# Editing a minibinder against a Chloroflexota DUF4304 domain-containing protein

Target, a DUF4304 domain-containing protein from Chloroflexota (possibly a single domain of it): MTSEVSPSWQLFIDQHPQCMKVLRQLSNLEWYQTGGWSSFIGPYHAGIYMQVAKGNWYNYGLDGIHFEFGLTQESLDAKTLSIDLHVCHKNLFDREKFNALTIDRLEEVANGWEAEGIRFSRTNLTDRMSLPVRFTKTGFGKQVSAALTQMSELAPIIDDGLNRL

Starting binder: MTFEEKLKRFKELAEELGIDVGEIVKYLEGKKSFDDFEIDPRNVLAELAVFVDIEDPEIREKLEELFKLFDELVEEKKQ

The predicted pose of the binder on its target:
């Protein structure tokens, strides 16, 4: 008899070890060790998700700034996911001013990345950009942590924007 | 099984897994609300399970039953 849990619990259980491999990879990286970074792994609406953020990004029980990816059955079948930069808001900071201070610099970094399929939005205040990641089952931890390392290049711009509010 | 019987089994499984579900139990009994927090009780339970060895088949089976009981208890709590 197989499990009777909901599909989202099943995907969480099945894919949690993969997300833990990402965390273990990140925990060995200097930028993660020294920058005040933390991660959250939780059940996504139809799967599992992982958020990566700094303490000053307000991401600890309130909407804030984070990198996020999710694993759904569709992403597993396609063997691809997106790491998104989200700028969420619950009146914690002046998001319009933050976006105005950071958007050109974020776009310049994204344009300098040679990766295919990067999405950047100047008009969506919440969902700023996405970095697509192709993965394999055995390489997941290294492949996703490498993409998060690339996303971490955005952190000084985000920090500067928050400091100038 | 009754709500009370499911809750007893839920607590037994959590103890076997080494998970402190005290706050979850208060929520399930209606003695605590998560309205002011990150507010998906499923995420609270998931965080408590972070140290469980999900790759161990015996542990995985217990965790699956724990999650199933949690969803059932949450649904029955609304009644």
């Amino acid at each position: 008899m197989t499990s009777e849990v909901s599909p989202s619990w099943q995907l969480f259980i099945d894919q949690h070890p993969q997300c833990m491999k990402v965390l273990r990879q990140l925990s060995n990286l200097e930028w993660y060790q020294t920058g005040g970074w933390s991660s959250f792994i939780g059940p996504y609406h139809a799967g599992i998700y992982m958020q990566v953020a700094k303490g000053n990004w307000y991401n600890y029980g309130l909407d804030g700034i984070h990198f996020e990816f999710g694993l759904t059955q569709e992403s597993l079948d396609a063997k691809t996911l997106s790491i998104d930069l989200h700028v969420c808001h619950k009146n914690l900071f002046d998001r319009e001013k933050f976006n105005a201070l950071t958007i050109d610099r974020l776009e310049e970094v994204a344009n300098g990345w040679e990766a295919e399929g990067i999405r950047f939005s100047r008009t969506n205040l919440t969902d700023r950009m996405s970095l697509p990641v192709r993965f394999t089952k055995t390489g997941f931890g290294k492949q996703v942590s490498a993409a998060l390392t690339q996303m971490s290049e955005l952190a000084p711009i985000i920090d500067d924007g928050l400091n100038r509010l | 099984m009754t709500f009370e019987e499911k809750l007893k089994r839920f607590k037994e499984l959590a103890e076997e897994l080494g998970i402190d579900v005290g706050e979850i139990v208060k929520y399930l009994e209606g003695k605590k609300s998560f309205d002011d927090f990150e507010i998906d009780p499923r995420n609270v339970l998931a965080e408590l399970a972070v140290f469980v060895d999900i790759e161990d088949p015996e542990i995985r089976e217990k965790l699956e039953e724990l999650f199933k009981l949690f969803d059932e208890l949450v649904e029955e709590k609304k009644q």

All structures and binding effects here are model predictions, so experiments might show something different.

## Variant 1

The binder receives F to V at position 67 and D to L at position 71. Its predicted engagement with the target likely fades, and the starting design remains the baseline.

Both residues sit in helix 4. F67 lies against the target's W9, F12 and I13, while D71 hydrogen-bonds to that same W9. Valine offers less hydrophobic surface than phenylalanine, and a leucine side chain cannot form hydrogen bonds. Either loss could matter, but the model finds no reliable placement for this variant.

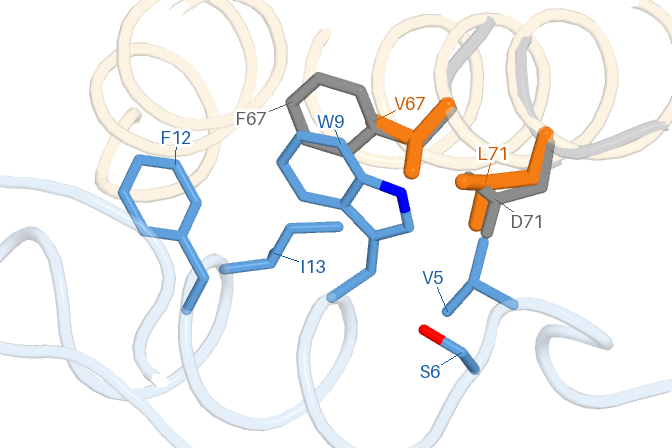
F to V at position 67 and D to L at position 71 are overlaid on the earlier pose, with old side chains gray, new ones orange, and target residues including W9, F12 and I13 blue. These views use one predicted model apiece and draw its polar contacts as dashes; the discussion ignores those that don't recur across predictions.

## Variant 2

For E to L at position 47 and D to S at position 71, the model expects binding to fall. Neither edit is kept.

In the baseline, E47 of helix 3 rests against target F40. Leucine might seem a natural partner for that ring, but it arrives with a serine that may be too short to preserve the bond from position 71 to target W9. With the new pose uncertain, the two effects cannot be separated.

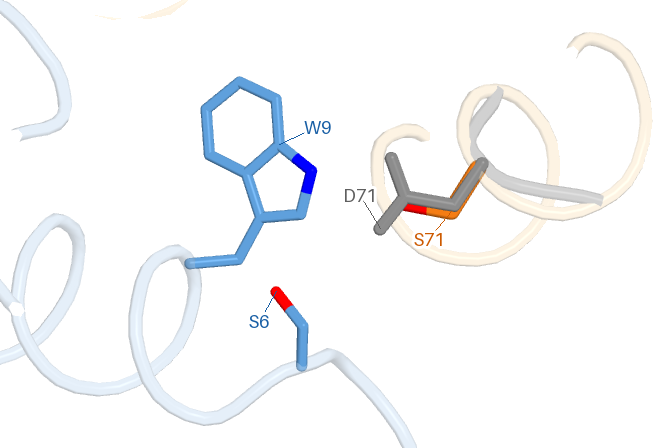
D to S at position 71 is overlaid on the earlier pose, beside target S6 and W9.

## Variant 3

Computed scoring of R to I at position 60 and E to D at position 64 places the variant below the baseline, which stands.

These helix 4 residues both touch target I13, and R60 also forms a salt bridge with target D14. Isoleucine removes the positive charge, while aspartate shortens the side chain available for packing. No dependable pose emerges, but the result suggests that charge, reach or both are useful here.

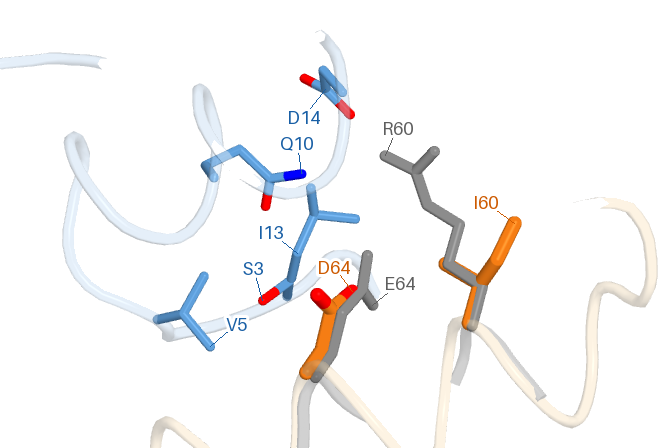
R to I at position 60 and E to D at position 64 are overlaid on the earlier pose, near target Q10, I13 and D14.

## Variant 4

With E to Q at position 38, E to H at position 47 and R to N at position 60, modelled engagement likely weakens. All three edits are dropped.

Originally, E38 grazes target G61, E47 leans on target F40, and R60 pairs with target D14. Short, neutral asparagine cannot supply that salt bridge, a possible cause shared with variant 3. The new contacts are unresolved, and the other edits may contribute.

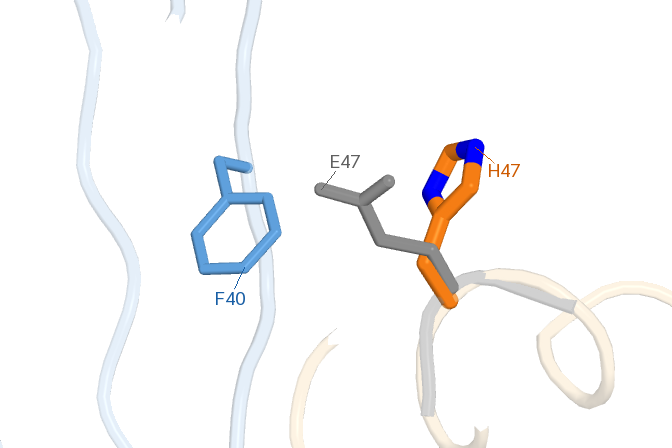
E to H at position 47 is overlaid on the earlier pose, beside target F40.

## Variant 5

For L to E at position 48 and I to V at position 54, the model expects binding to rise sharply. This variant becomes the baseline.

In a binder loop, I54 touches target H16, whereas the smaller V54 meets target I13, H16 and P17. Packing also appears elsewhere: binder V50 on target I41, L63 on target I13, and F70 on target W9. Trimming the loop residue may let the whole binder settle closer. Position 48 in helix 3 makes no consistent target contact in either form, though an indirect contribution is possible.

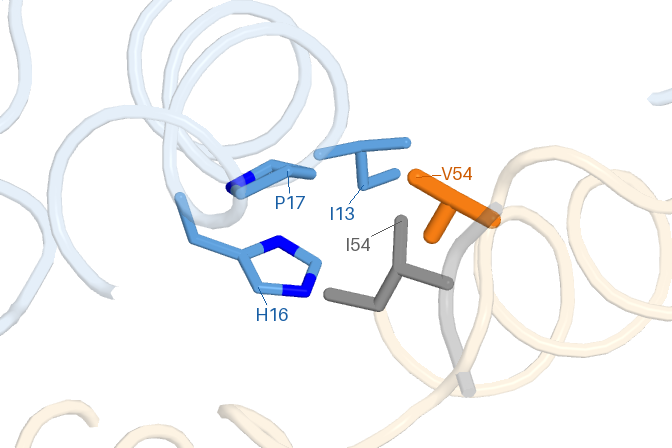
I to V at position 54 is shown with target I13, H16 and P17.

## Variant 6

The prediction for E to Q at position 65 and F to T at position 70 puts the variant far below the baseline, so it is discarded.

Of these helix 4 residues, E65 has no regular target partner, while F70 lies against target W9. Threonine removes a large ring and, being branched near the backbone, is less suited to a helix. It may disturb the binder's own packing as well as the interface, although the modelled complex is too uncertain to show this.

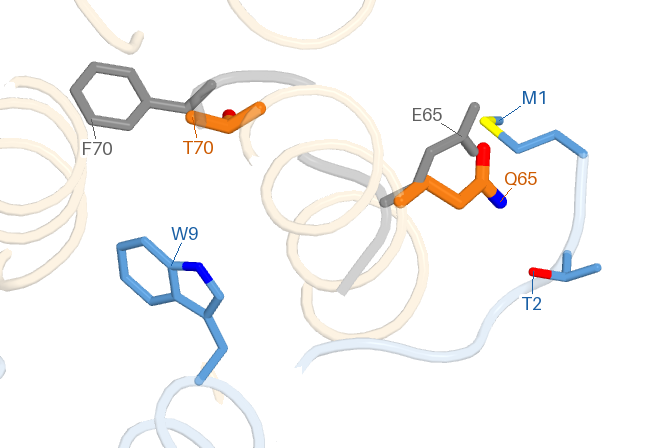
E to Q at position 65 and F to T at position 70 are shown with target M1, T2 and W9.

## Variant 7

With A to S at position 49 and E to R at position 61, predicted engagement likely intensifies. Both edits enter the baseline.

S49 in helix 3 only brushes target F12 and H16, as alanine does. In helix 4, E61 has a faint contact with target T2, and R61 has no lasting one. Binder F70 even loses its packing on target W9, so that contact appears dispensable. These contacts do not explain the gain.

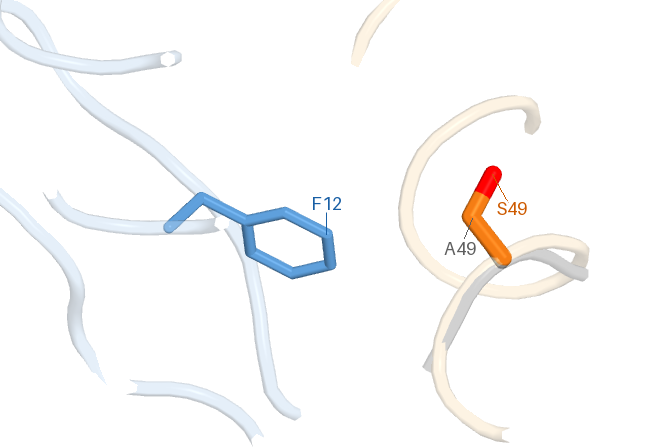
A to S at position 49 is shown beside target F12.

## Variant 8

For A to Y at position 46 and F to V at position 51, the model expects binding to drop steeply. The baseline is unchanged.

Both sit in helix 3. A46 tucks its methyl group among target W9, F12 and P43, where tyrosine probably has too little room. Meanwhile, shrinking F51 may weaken its hydrophobic contact with target M20. Crowding, lost packing or both could explain why the variant has no convincing docked position.

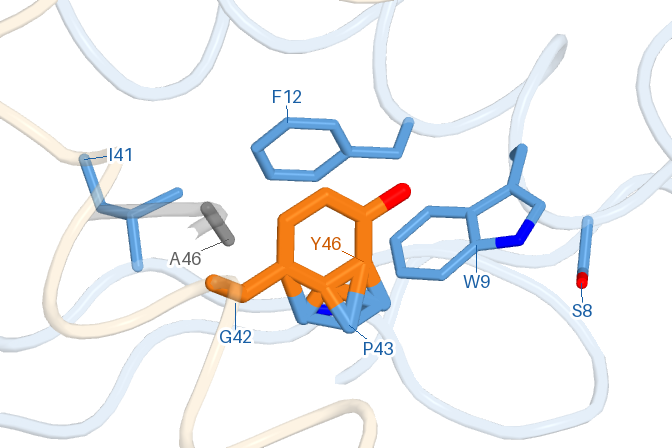
A to Y at position 46 is shown among target W9, F12, I41 and P43.

## Variant 9

Computed scoring of P to F at position 41, E to Q at position 64 and E to Q at position 72 places this variant below the baseline, and it is set aside.

Q64 keeps the contact with target I13 and adds a hydrogen bond to target Q10, while binder F70 returns to target W9. Positions 41 (helix 3) and 72 (helix 4) have no stable target contact before or after. However, binder I39 loses its packing on target F40, G61 and L62. The trade may be unfavorable in this combination, but no single edit can be blamed.

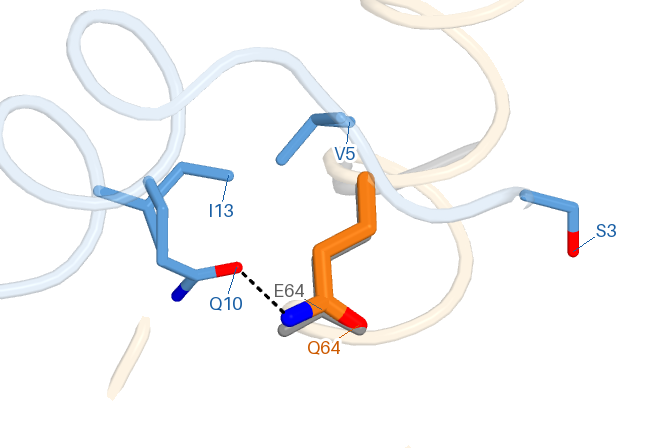
E to Q at position 64 is shown with target S3, V5, Q10 and I13.

## Variant 10

With P to F at position 41 and K to I at position 68, engagement likely fades in the model. The baseline stays.

K68 in helix 4 only skims target E4 and V5, whereas I68 packs against target S3, E4 and V5. Binder E72 gains a hydrogen bond to target S3, and F70 again meets target W9. Binder I39 loses the same contacts as in variant 9, suggesting that their shared F41 rearranges this edge. Extra packing on the target's N-terminal loop is not enough to improve this variant.

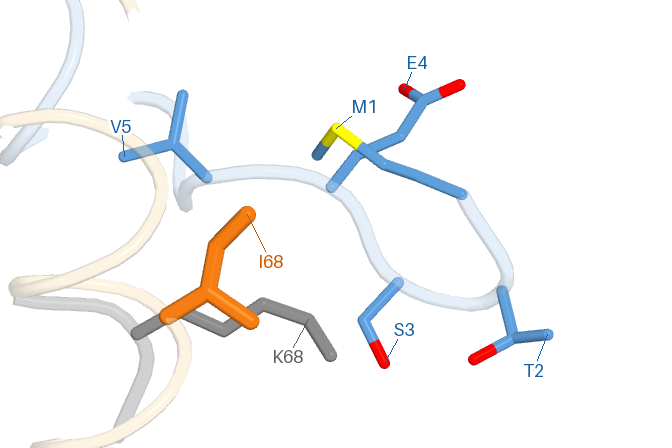
K to I at position 68 is shown along target residues M1 to V5.

## Variant 11

For V to K at position 50 and K to R at position 68, binding is expected to fall, and neither edit carries forward.

V50 in helix 3 nestles against target F12, M20 and I41, and its backbone hydrogen-bonds to target H16. K50 merely grazes H16 and M20, and binder V54 also loses its packing on H16. A charged lysine probably suits this hydrophobic patch poorly. R68 does gain packing on target T2 and S3 and a bond to the S3 backbone, without rescuing the pair.

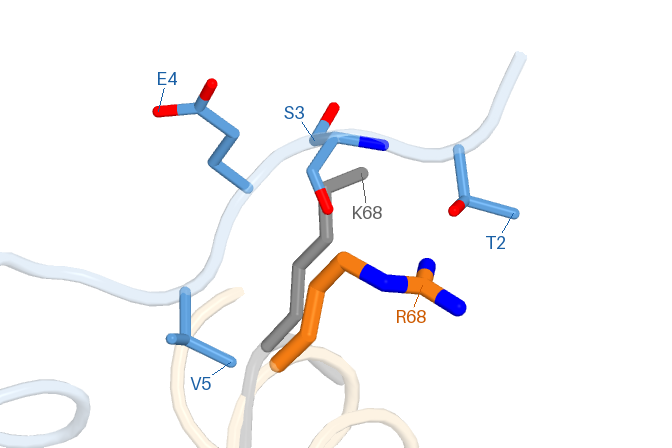
K to R at position 68 is shown with target T2, S3, E4 and V5.

## Variant 12

The model ranks R to H at position 42 with K to N at position 68 below the baseline, which is retained.

R42 in helix 3 lies on target W9 and hydrogen-bonds to target S6 and S8. Histidine keeps the packing but loses those bonds, plausibly through its shorter reach. N68 rests on target V5, and binder F70 regains target W9. The lost bonds may account for the decline, as may the removal of two positive charges.

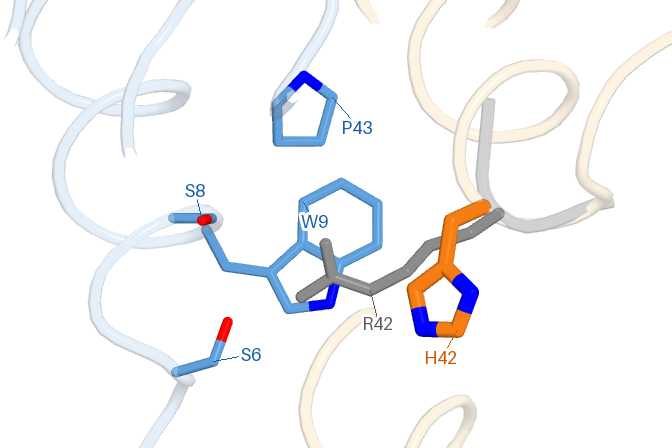
R to H at position 42 is shown with target S6, S8, W9 and P43.

## Variant 13

With P to F at position 41, V to P at position 50 and E to Q at position 64, predicted engagement likely strengthens. All three edits join the baseline.

F41 now reaches target W9. P50 retains only target I41 among valine's partners, and Q64 exchanges packing on target I13 for a hydrogen bond to target Q10. Binder R42 and L45 gain target P43, and binder N43 bonds to the backbone of target G61.

Binder I39 again loses its contacts, so that loss need not be harmful. Because variant 9 also contains F41 and Q64, the comparison hints that proline, which restricts the backbone, helps reseat helix 3. The two variants also differ at position 72, so proline's effect is not isolated.

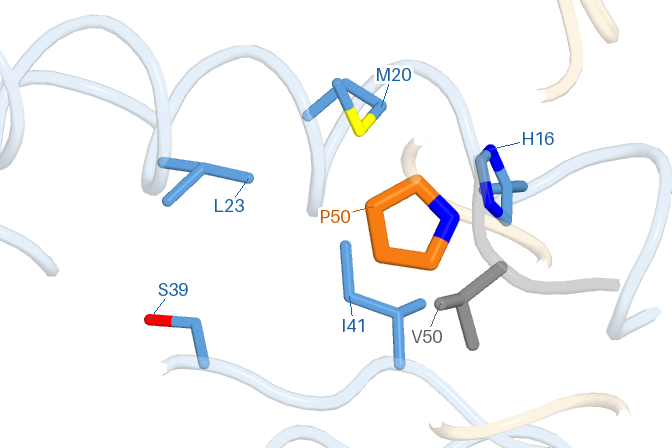
V to P at position 50 is shown near target H16, M20 and I41, with the old binder overlaid on the new pose.

## Variant 14

For D to A at position 20 and E to Q at position 72, the model expects binding to rise. The baseline takes both edits.

Neither position 20, in a loop, nor position 72 holds a persistent target contact before or after. Elsewhere, binder L45 gains target F12 and K68 settles on target E4, while N43 loses its bond to target G61. Removing two negative charges may act indirectly, but the contacts leave the cause open.

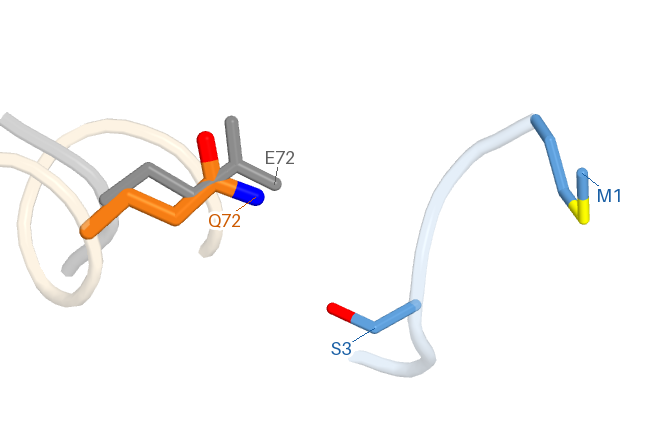
E to Q at position 72 is shown with target M1 and S3.

## Variant 15

Computed scoring of E to Y at position 55 and Q to L at position 64 places the variant far below the baseline. Both edits are rejected.

The loop residue E55 rests on target P17, and Q64 now both bonds to target Q10 and touches target I13. Leucine cannot make that hydrogen bond, and a bulky tyrosine may fit poorly beside P17. Without a trustworthy pose, both explanations remain tentative.

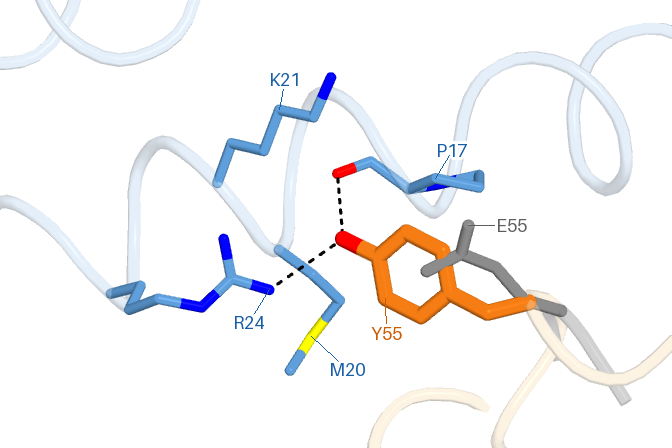
E to Y at position 55 is shown with target P17, M20, K21 and R24.

## Variant 16

With R to H at position 42 and D to S at position 71, modelled engagement likely fades dramatically. The baseline holds.

R42 now lies against target P43, while D71 still bonds to target W9. Both replacements are shorter and may fail to reach those partners, although the model cannot place the variant reliably. Each edit also appears in an earlier losing variant, but neither is tested alone.

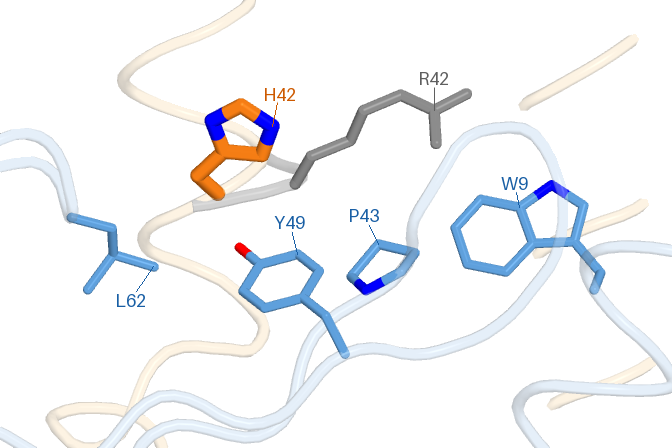
R to H at position 42 is overlaid on the earlier pose, near target W9, P43, Y49 and L62.

## Variant 17

For A to L at position 46 and D to E at position 71, the model expects a large fall in binding. Neither edit is adopted.

The backbone of binder A46 hydrogen-bonds to the backbone of target I41, a close approach that leucine could obstruct. Glutamate preserves the charge of D71, but its extra length may misalign the bond to target W9. The new arrangement is uncertain, though crowding at position 46 would also fit variant 8.

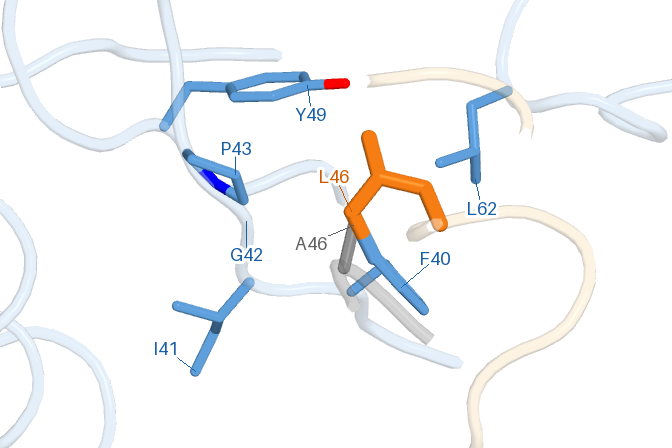
A to L at position 46 is shown with target F40, I41, G42 and P43.

## The resulting design

Variant 14 is the best overall, with a confidently modelled interface and predicted binding far better than at the start. It combines the edits of variants 5, 7, 13 and 14.

Final binder: MTFEEKLKRFKELAEELGIAVGEIVKYLEGKKSFDDFEIDFRNVLAEESPFVDVEDPEIRRKLQELFKLFDQLVEEKKQ

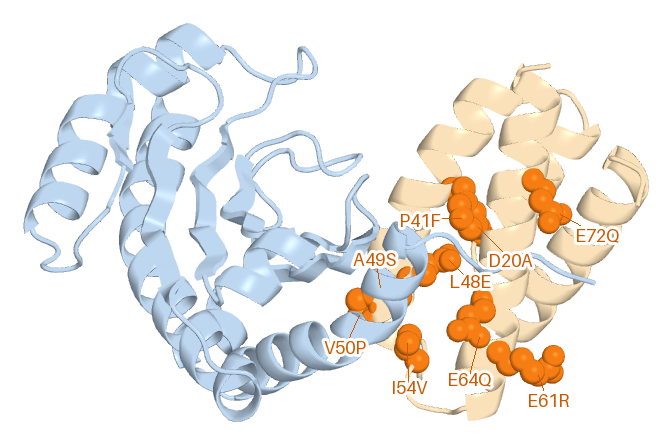
The final complex shows the target in pale blue, the binder in pale orange, and side chains that differ from the start as orange spheres.

## What this target wants from a binder

The predictions favor hydrophobic cover for the target's W9, F12 and I13, supplied by binder L45, L63, F67 and F70. Around this patch they favor polar side chains of suitable reach: D71 for target W9, Q64 for target Q10, and a positive R60 for target D14.

Along the target's strand, compact residues appear to fit best. Binder A46 and S49 hydrogen-bond to the backbone of target I41, P50 packs on that residue, and S49 also bonds to target H16. Beside them, binder R42 covers target P43 and E47 covers target F40. In the following binder loop, a small hydrophobic V54 meets target I13 and H16, while E55 rests on target P17.

The predictions argue against bulk at binder position 46, lysine at 50, small replacements for the rings at 51, 67 and 70, and replacing R42, R60 or D71. Variants that replace K68 rank lower despite new contacts with the target's N-terminal loop. Since every variant combines edits, these preferences are inferences from combinations.